The surface this nanobody covers is a mostly helical patch of a transcriptional regulator from Gammaproteobacteria, studded with arginines and with an exposed tryptophan to one side. Every structure and binding change here is computed by a model from predicted interfaces, not measured.

Target sequence: MSLPPLYALRAFEVAARVNSFSKAAEVLNITPGAVSRHVRTLEMWFDCELFKRQGPRVEISEAGRVLAGQLHEGFRSIEWACRAFRSEKPPVAAEGTQYAHHEMVA

Starting nanobody: QVQLQESGGGLVQAGGSLRLSCAVSGIDFSIYDVYWYRQAPGKQRELVAIITDTGKTKYADSAKGRFTISRDNTKNTVYLQMDNLKPEDTAVYYCNASVAFVEYWGQGTQVTVSS

Modelled complex:
Amino acid sequence: MSLPPLYALRAFEVAARVNSFSKAAEVLNITPGAVSRHVRTLEMWFDCELFKRQGPRVEISEAGRVLAGQLHEGFRSIEWACRAFRSEKPPVAAEGTQYAHHEMVA
Amino acid sequence: QVQLQESGGGLVQAGGSLRLSCAVSGIDFSIYDVYWYRQAPGKQRELVAIITDTGKTKYADSAKGRFTISRDNTKNTVYLQMDNLKPEDTAVYYCNASVAFVEYWGQGTQVTVSS
């Protein structure tokens, strides 16, 4: 059994949590149109509505809510497994010191 | 612009307590899981505690019974209460916020526990 695109599942899961394509786009650093396309890809793959469209508004469907709950836990499990193996320092950019390291001011 | 700002670190005697804060701005804090990590000199970074977007918590063995993670979504802040501190708790403590594999790191706060 194949899976739908993981990026589409990820975009859908975030959109479901915030019940908004534009807010999900902000979280994911993509456009609202890209979120909408990802959701449509999943709806085609599953052959069911995951969001109800009522003019400019969207609301998650019951099928969408069930899927989103399962995906939330699934993605968390994947993230926790990966974090268990990671033993890296925080990224230098996260410390806001990339110029400091470049300039040797530390 | 997303910012995670840790505070509350400092020098403390063994057996003492500190409360770290991680103030988060620029994101919808309520949907993020938040992690506390620490890194002692010459050691690998290690996970200390987790609090999920729904408030469930997990702790590393070294932290259980002494550290408590909590969150206040009205203040967009996560806390790490550290009690009965030991010299081996000396480290830079970092917060990390994550949702759907998008993550942000703070700059860290130094905790130093003297014997």

Numbering is sequential along each chain, with no antibody scheme applied. At the outset, the binder's D33 and D53 pair with the target's R76, and D53 also pairs with R17. The binder's Y35, I50 and K58 surround the target's W80, while Y37, N96, S98 and E103 converge on its R83. Each round alters the parent sequence, the best design so far, and is judged against it.

Problem 1. What happens when the binder takes Y35M in CDR1 and D53R in CDR2?

Solution. It is predicted to bind far more weakly. In the parent, Y35 hydrogen-bonds to the target's W80 and lies against W80 and R83, while D53 pairs with R17 and R76 and hydrogen-bonds to H72. The variant cannot be placed reliably. Arginine among arginines may be repelled, and methionine lacks tyrosine's ring and hydroxyl, so either swap could be responsible.

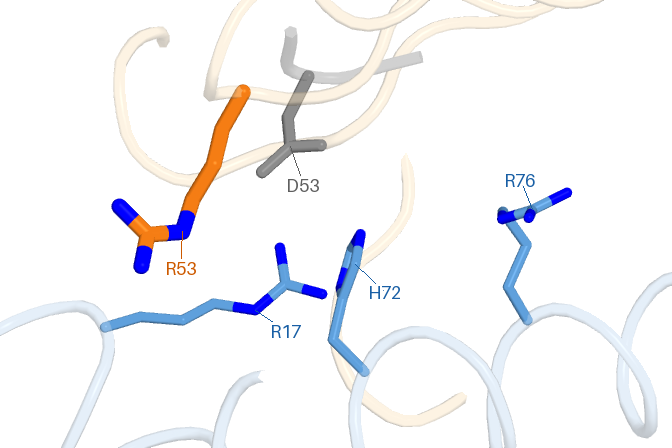
D53R near the target's R17, H72 and R76, with the old side chain gray, the new one orange and target residues blue. The close-ups each come from a single predicted structure, whose polar contacts are dashed; the text follows the consensus of the predictions, so the two can differ.

Problem 2. How does the binder fare with N96Y, at the base of CDR3?

Solution. Predicted affinity decreases. Tyrosine keeps asparagine's hydrogen bond to the target's R83 and adds packing against it, but the binder's Y37 loses its own bond to that arginine. The ring may disturb the arrangement of polar groups already there.

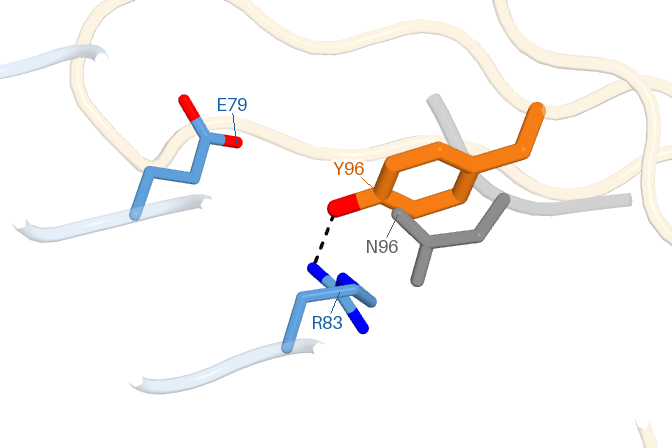
N96Y beside the target's E79 and R83.

Problem 3. What follows from N96W and S98H, both in CDR3?

Solution. The design is much less likely to bind, by the model. Both original residues hydrogen-bond to the target's R83, and S98 also reaches E79. No dependable placement emerges for the variant. Crowding by the larger rings is plausible, though their effects cannot be separated.

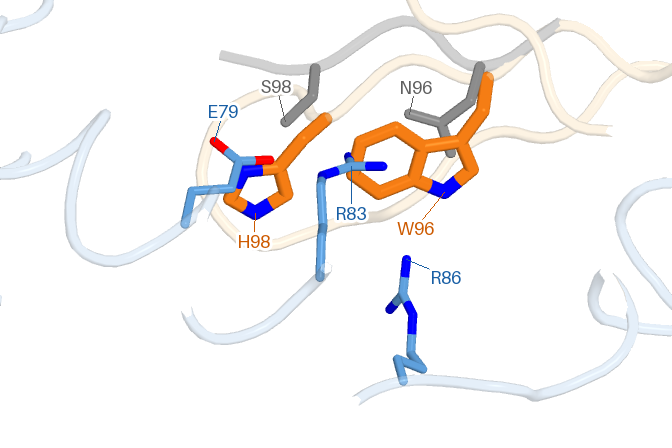
S98H and N96W laid onto the parent's pose, with the target's E79, R83 and R86.

Problem 4. Suppose the binder carries I31Y in CDR1 with N96S in CDR3. What then?

Solution. It is predicted to bind worse, and it sits differently on the target. I31 rests on the target's V18 and hydrogen-bonds to R17 through its backbone; Y31 leans on both without that bond. The shorter S96 only grazes R83, where asparagine makes a hydrogen bond. Either loss could contribute.

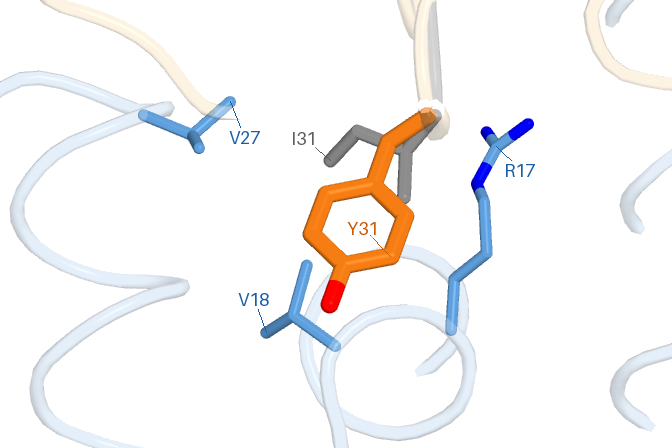
I31Y with the target's R17, V18 and V27.

Problem 5. What does D53N do on its own in CDR2?

Solution. The binder is predicted to bind more weakly. Aspartate forms salt bridges with the target's R17 and R76 and a hydrogen bond with H72, whereas asparagine merely rests against R17. The binder's D33 picks up a salt bridge to R17, apparently without making up the difference. Since the two side chains are nearly the same shape, charge seems to matter in this parent.

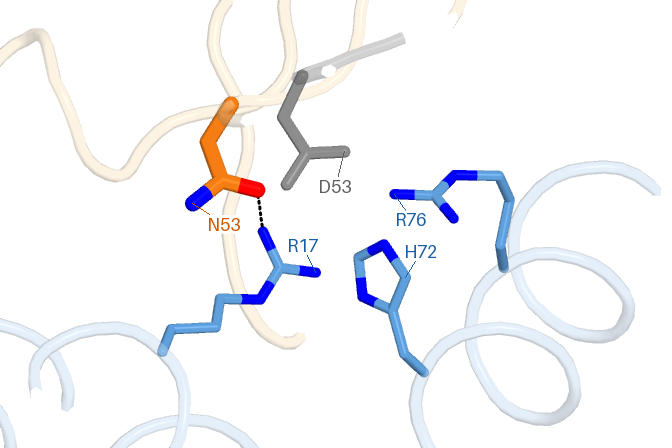
D53N among the target's R17, H72 and R76.

Problem 6. What comes of I50V in CDR2 together with N96Q in CDR3?

Solution. Predicted affinity is essentially unchanged, and the parent stays. Valine still touches the target's W80, and glutamine retains the hydrogen bond to R83. Elsewhere the binder gains contacts with R17, R83 and S87, while its S98 and F101 let go of E79. Each swap preserves the side chain's chemical character, which may explain the tolerance.

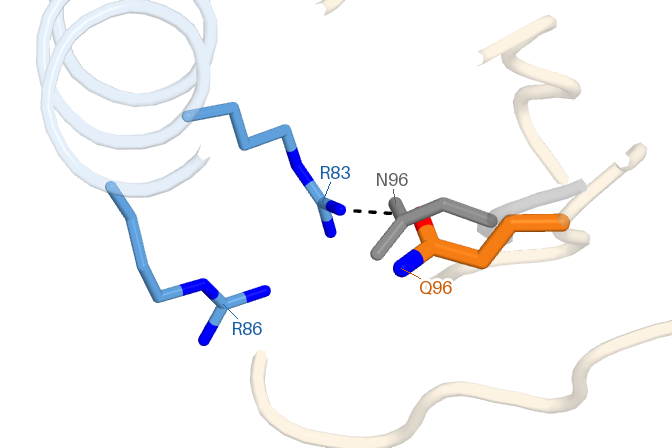
N96Q next to the target's R83 and R86.

Problem 7. How do Y35N in CDR1 and K58R in CDR2 affect the design?

Solution. The model rates it less likely to bind. Y35 and K58 both lie against the target's W80, and the variant's position is too uncertain to show what replaces those contacts. Asparagine offers much less packing surface than tyrosine, but the bulkier tip of arginine could also play a part.

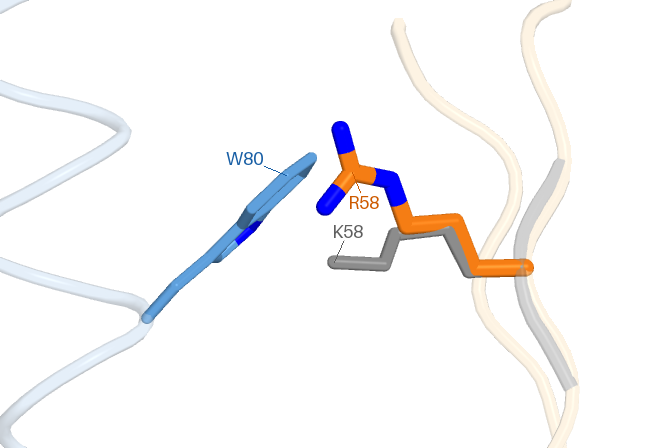
K58R laid onto the parent's pose, beside the target's W80.

Problem 8. What is the effect of T54Y in CDR2 with A100S in CDR3?

Solution. The design is predicted to bind more tightly and becomes the parent sequence. T54 has no lasting contact, while Y54 lies against the target's H72 and E73 and hydrogen-bonds to the E73 backbone. S100 keeps alanine's backbone bond to R10 and adds a side-chain bond, as a small hydroxyl can.

The binder also shifts. Its D33 and V99 engage R17 and its Y35 bonds to R83, while D53 releases H72 and S98 releases E79. Both swaps add contacts, and this round cannot divide the credit.

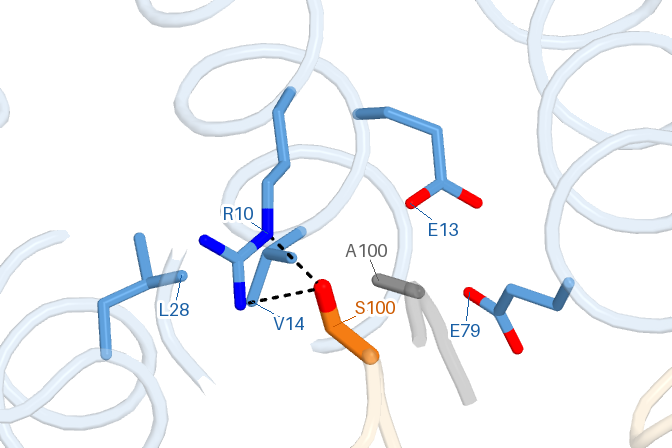
A100S with the target's R10, E13, V14, L28 and E79.

Problem 9. What if Y54T in CDR2 is combined with S100L in CDR3?

Solution. Predicted affinity decreases sharply. Threonine only brushes the target's H72, giving up tyrosine's hold on H72 and E73. Leucine keeps the backbone bond to R10 and packs against R10 and F75, but cannot make serine's side-chain bond. Some earlier contacts return, while the binder's D33 and V99 lose R17. Either swap may contribute to the drop.

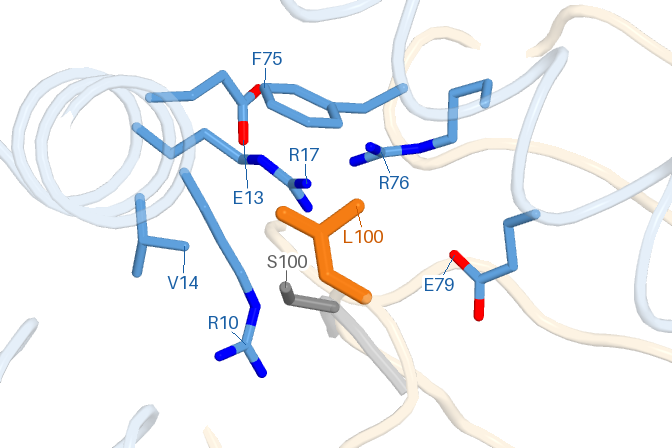
S100L amid the target's R10, E13, V14, R17, F75, R76 and E79.

Problem 10. What does E103D, near the end of the binder's CDR3, bring about?

Solution. The binder is predicted to bind better, and the swap is carried forward. Aspartate keeps glutamate's salt bridge to the target's R83 and drops a contact with H101 in the target's tail. The binder's Y54 now also rests on R76. A shorter acid may pay less for being held still, though the contacts do not settle the cause.

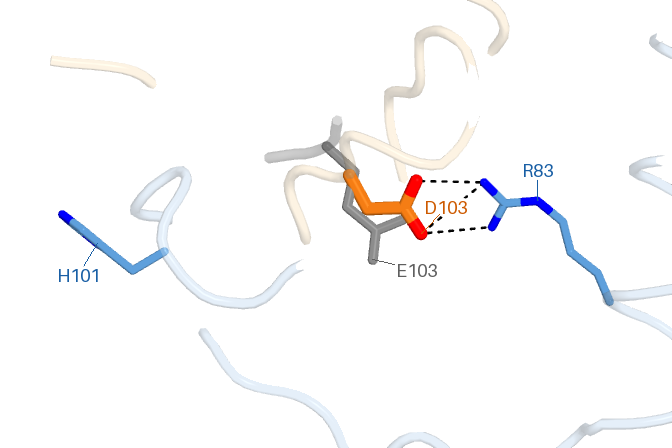
E103D with the target's R83 and H101.

Problem 11. How does the design respond to V99I and V102S in CDR3?

Solution. It is more likely to bind, by the model, so both swaps enter the parent sequence. I99 keeps valine's contacts with the target's R17 and V27 and extends to V14, plausibly filling more of this partly hydrophobic patch. S102 still touches V27 but no longer meets the target's E103. The binder's Y54 loses its bond to the E73 backbone, which therefore seems dispensable. Neither swap is tested alone.

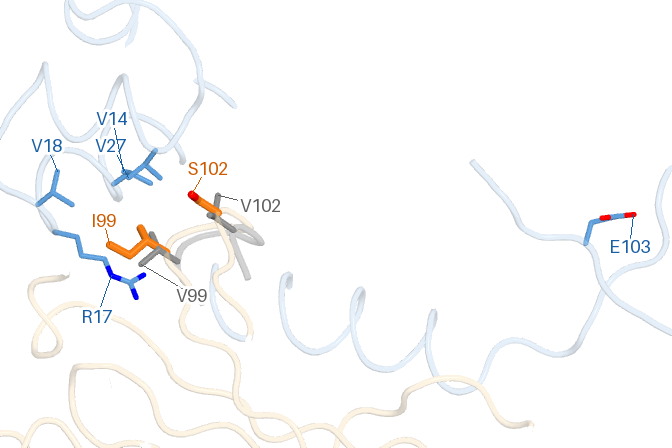
V99I and V102S with the target's V14, R17, V18, V27 and E103.

Problem 12. Consider Y35K in CDR1 with K58W in CDR2. What results?

Solution. The variant is predicted to bind far worse. In this parent, Y35 both hydrogen-bonds to and lies against the target's R83, and K58 rests on W80. The model finds no trustworthy arrangement after the swaps. Lysine would bring positive charge toward R83, and tryptophan might not fit beside W80; both explanations are conjecture.

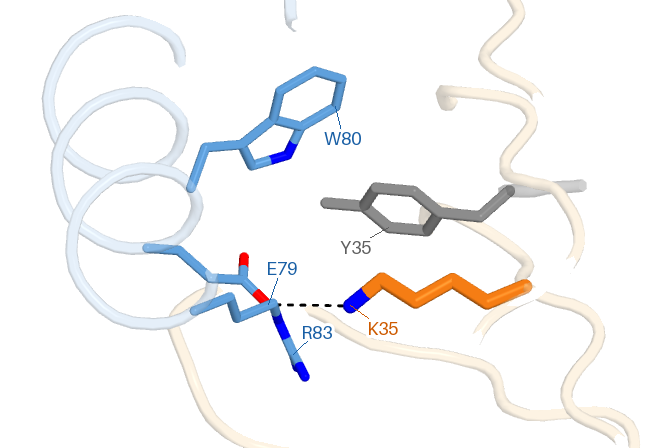
Y35K near the target's E79, W80 and R83.

Problem 13. What happens with Y35W in CDR1 and S98P in CDR3?

Solution. Predicted affinity falls steeply. The parent's Y35 and S98 both hydrogen-bond to the target's R83, and the S98 backbone bonds to R17. The variant's placement is again unresolved. Both swaps remove a hydroxyl, tryptophan adds bulk, and proline restricts the loop's shape, so several causes are possible.

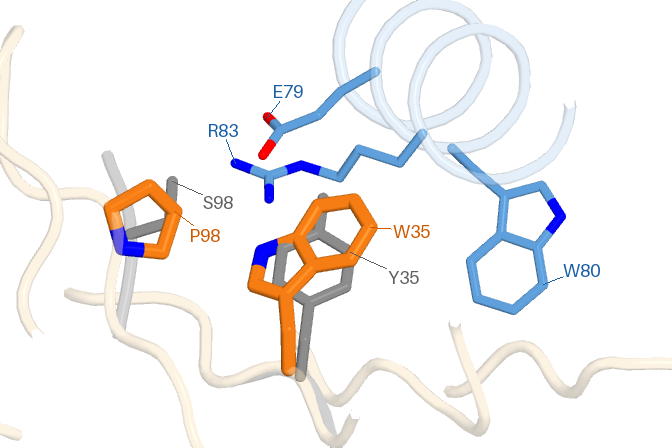
Y35W and S98P laid onto the parent's pose, with the target's E79, W80 and R83.

Problem 14. What does S100L in CDR3 do by itself?

Solution. The binder is predicted to bind much more weakly. Serine's backbone and side-chain bonds to the target's R10 give way to packing against R10 and E79 and a backbone bond to R83. The binder's D33 gains packing on R76, but its I99 leaves V14. Leucine alone is thus enough for a large predicted loss. Since alanine and serine both fit here, its bulk may be displacing the loop.

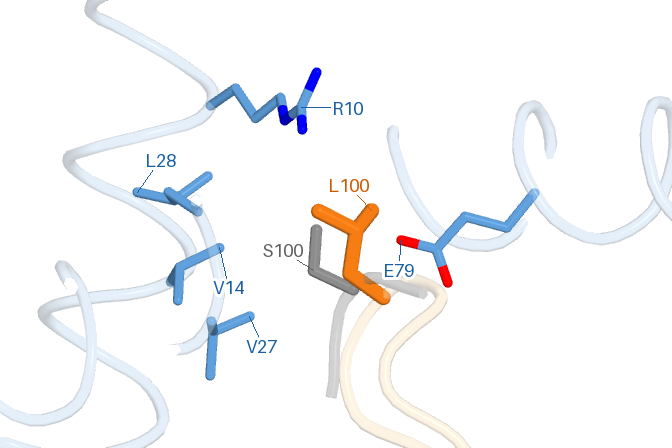
S100L with the target's R10, V14, V27, L28 and E79.

Problem 15. What difference does I31N make in CDR1?

Solution. Predicted affinity holds about level, and the parent is retained. Asparagine loses isoleucine's packing on the target's V18 but keeps the backbone bond to R17. The V18 contact therefore seems to contribute little.

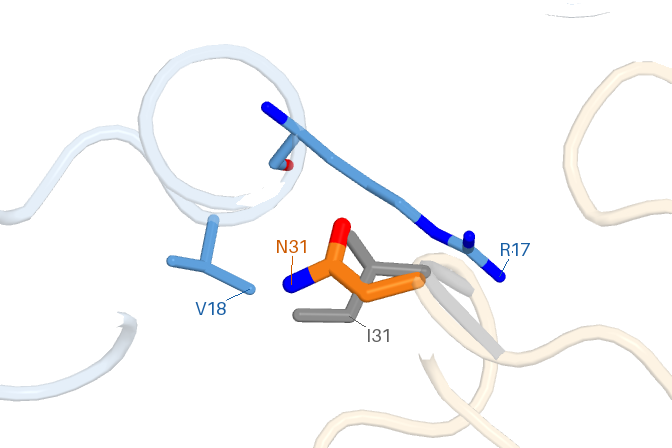
I31N near the target's R17 and V18, with the old binder laid onto the new pose.

Problem 16. What does D53N in CDR2 do in the present parent?

Solution. The design is predicted to bind about as well as before, and the swap is not kept. Aspartate's salt bridge to the target's R17 gives way to glancing contact with R17 and H72. The binder's I31 gains packing on R17, while Y54 loses R76 and S98 loses its bond to R17. Unlike in round 5, D53 here has no bonds to R76 or H72 to forfeit, which may be why its charge matters less.

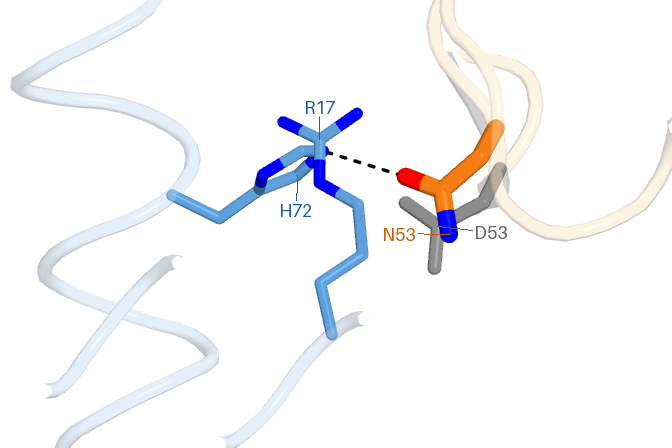
D53N beside the target's R17 and H72.

The best design overall comes from round 11 and carries T54Y, V99I, A100S, V102S and E103D. It is predicted to bind far more tightly than the starting nanobody, with a confidently modelled interface.

Final nanobody: QVQLQESGGGLVQAGGSLRLSCAVSGIDFSIYDVYWYRQAPGKQRELVAIITDYGKTKYADSAKGRFTISRDNTKNTVYLQMDNLKPEDTAVYYCNASISFSDYWGQGTQVTVSS

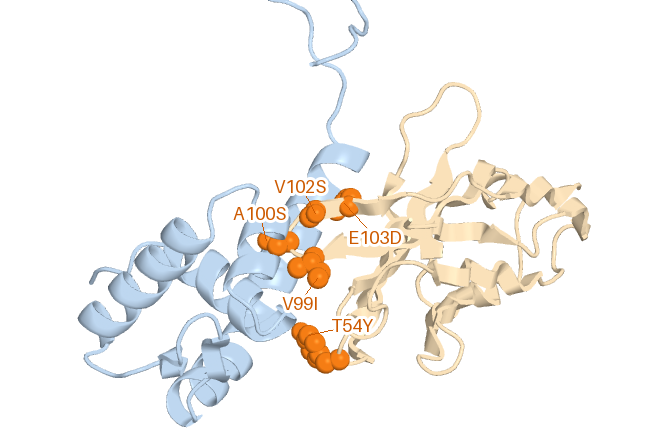
The final complex, with the target pale blue, the binder pale orange and side chains that differ from the start as orange spheres.

What does this target want from a binder? The predictions favor acids and hydroxyls facing its arginines. The binder's D33 pairs with R17 and R76, and D53 adds a bridge to R17 whose value depends on the parent. At the target's R83, they favor aspartate over glutamate at binder position 103, alongside the hydroxyls of Y35, Y37 and S98. Position 100, facing R10, does best small, with serine in the top design.

Around these polar contacts, the favored design packs Y54 against the target's H72, E73 and R76, I99 against V14, R17 and V27, and F101 against E79 and R83. The binder's L47, I50 and K58 cover W80. Asparagine at 31 is tolerated, as is valine at 50 paired with glutamine at 96.

The predictions argue most directly against leucine at 100 and tyrosine at 96. Every design that replaces Y35, enlarges S98 or puts a new positive charge beside the target's arginines also scores worse, though always with a second swap that may share the blame.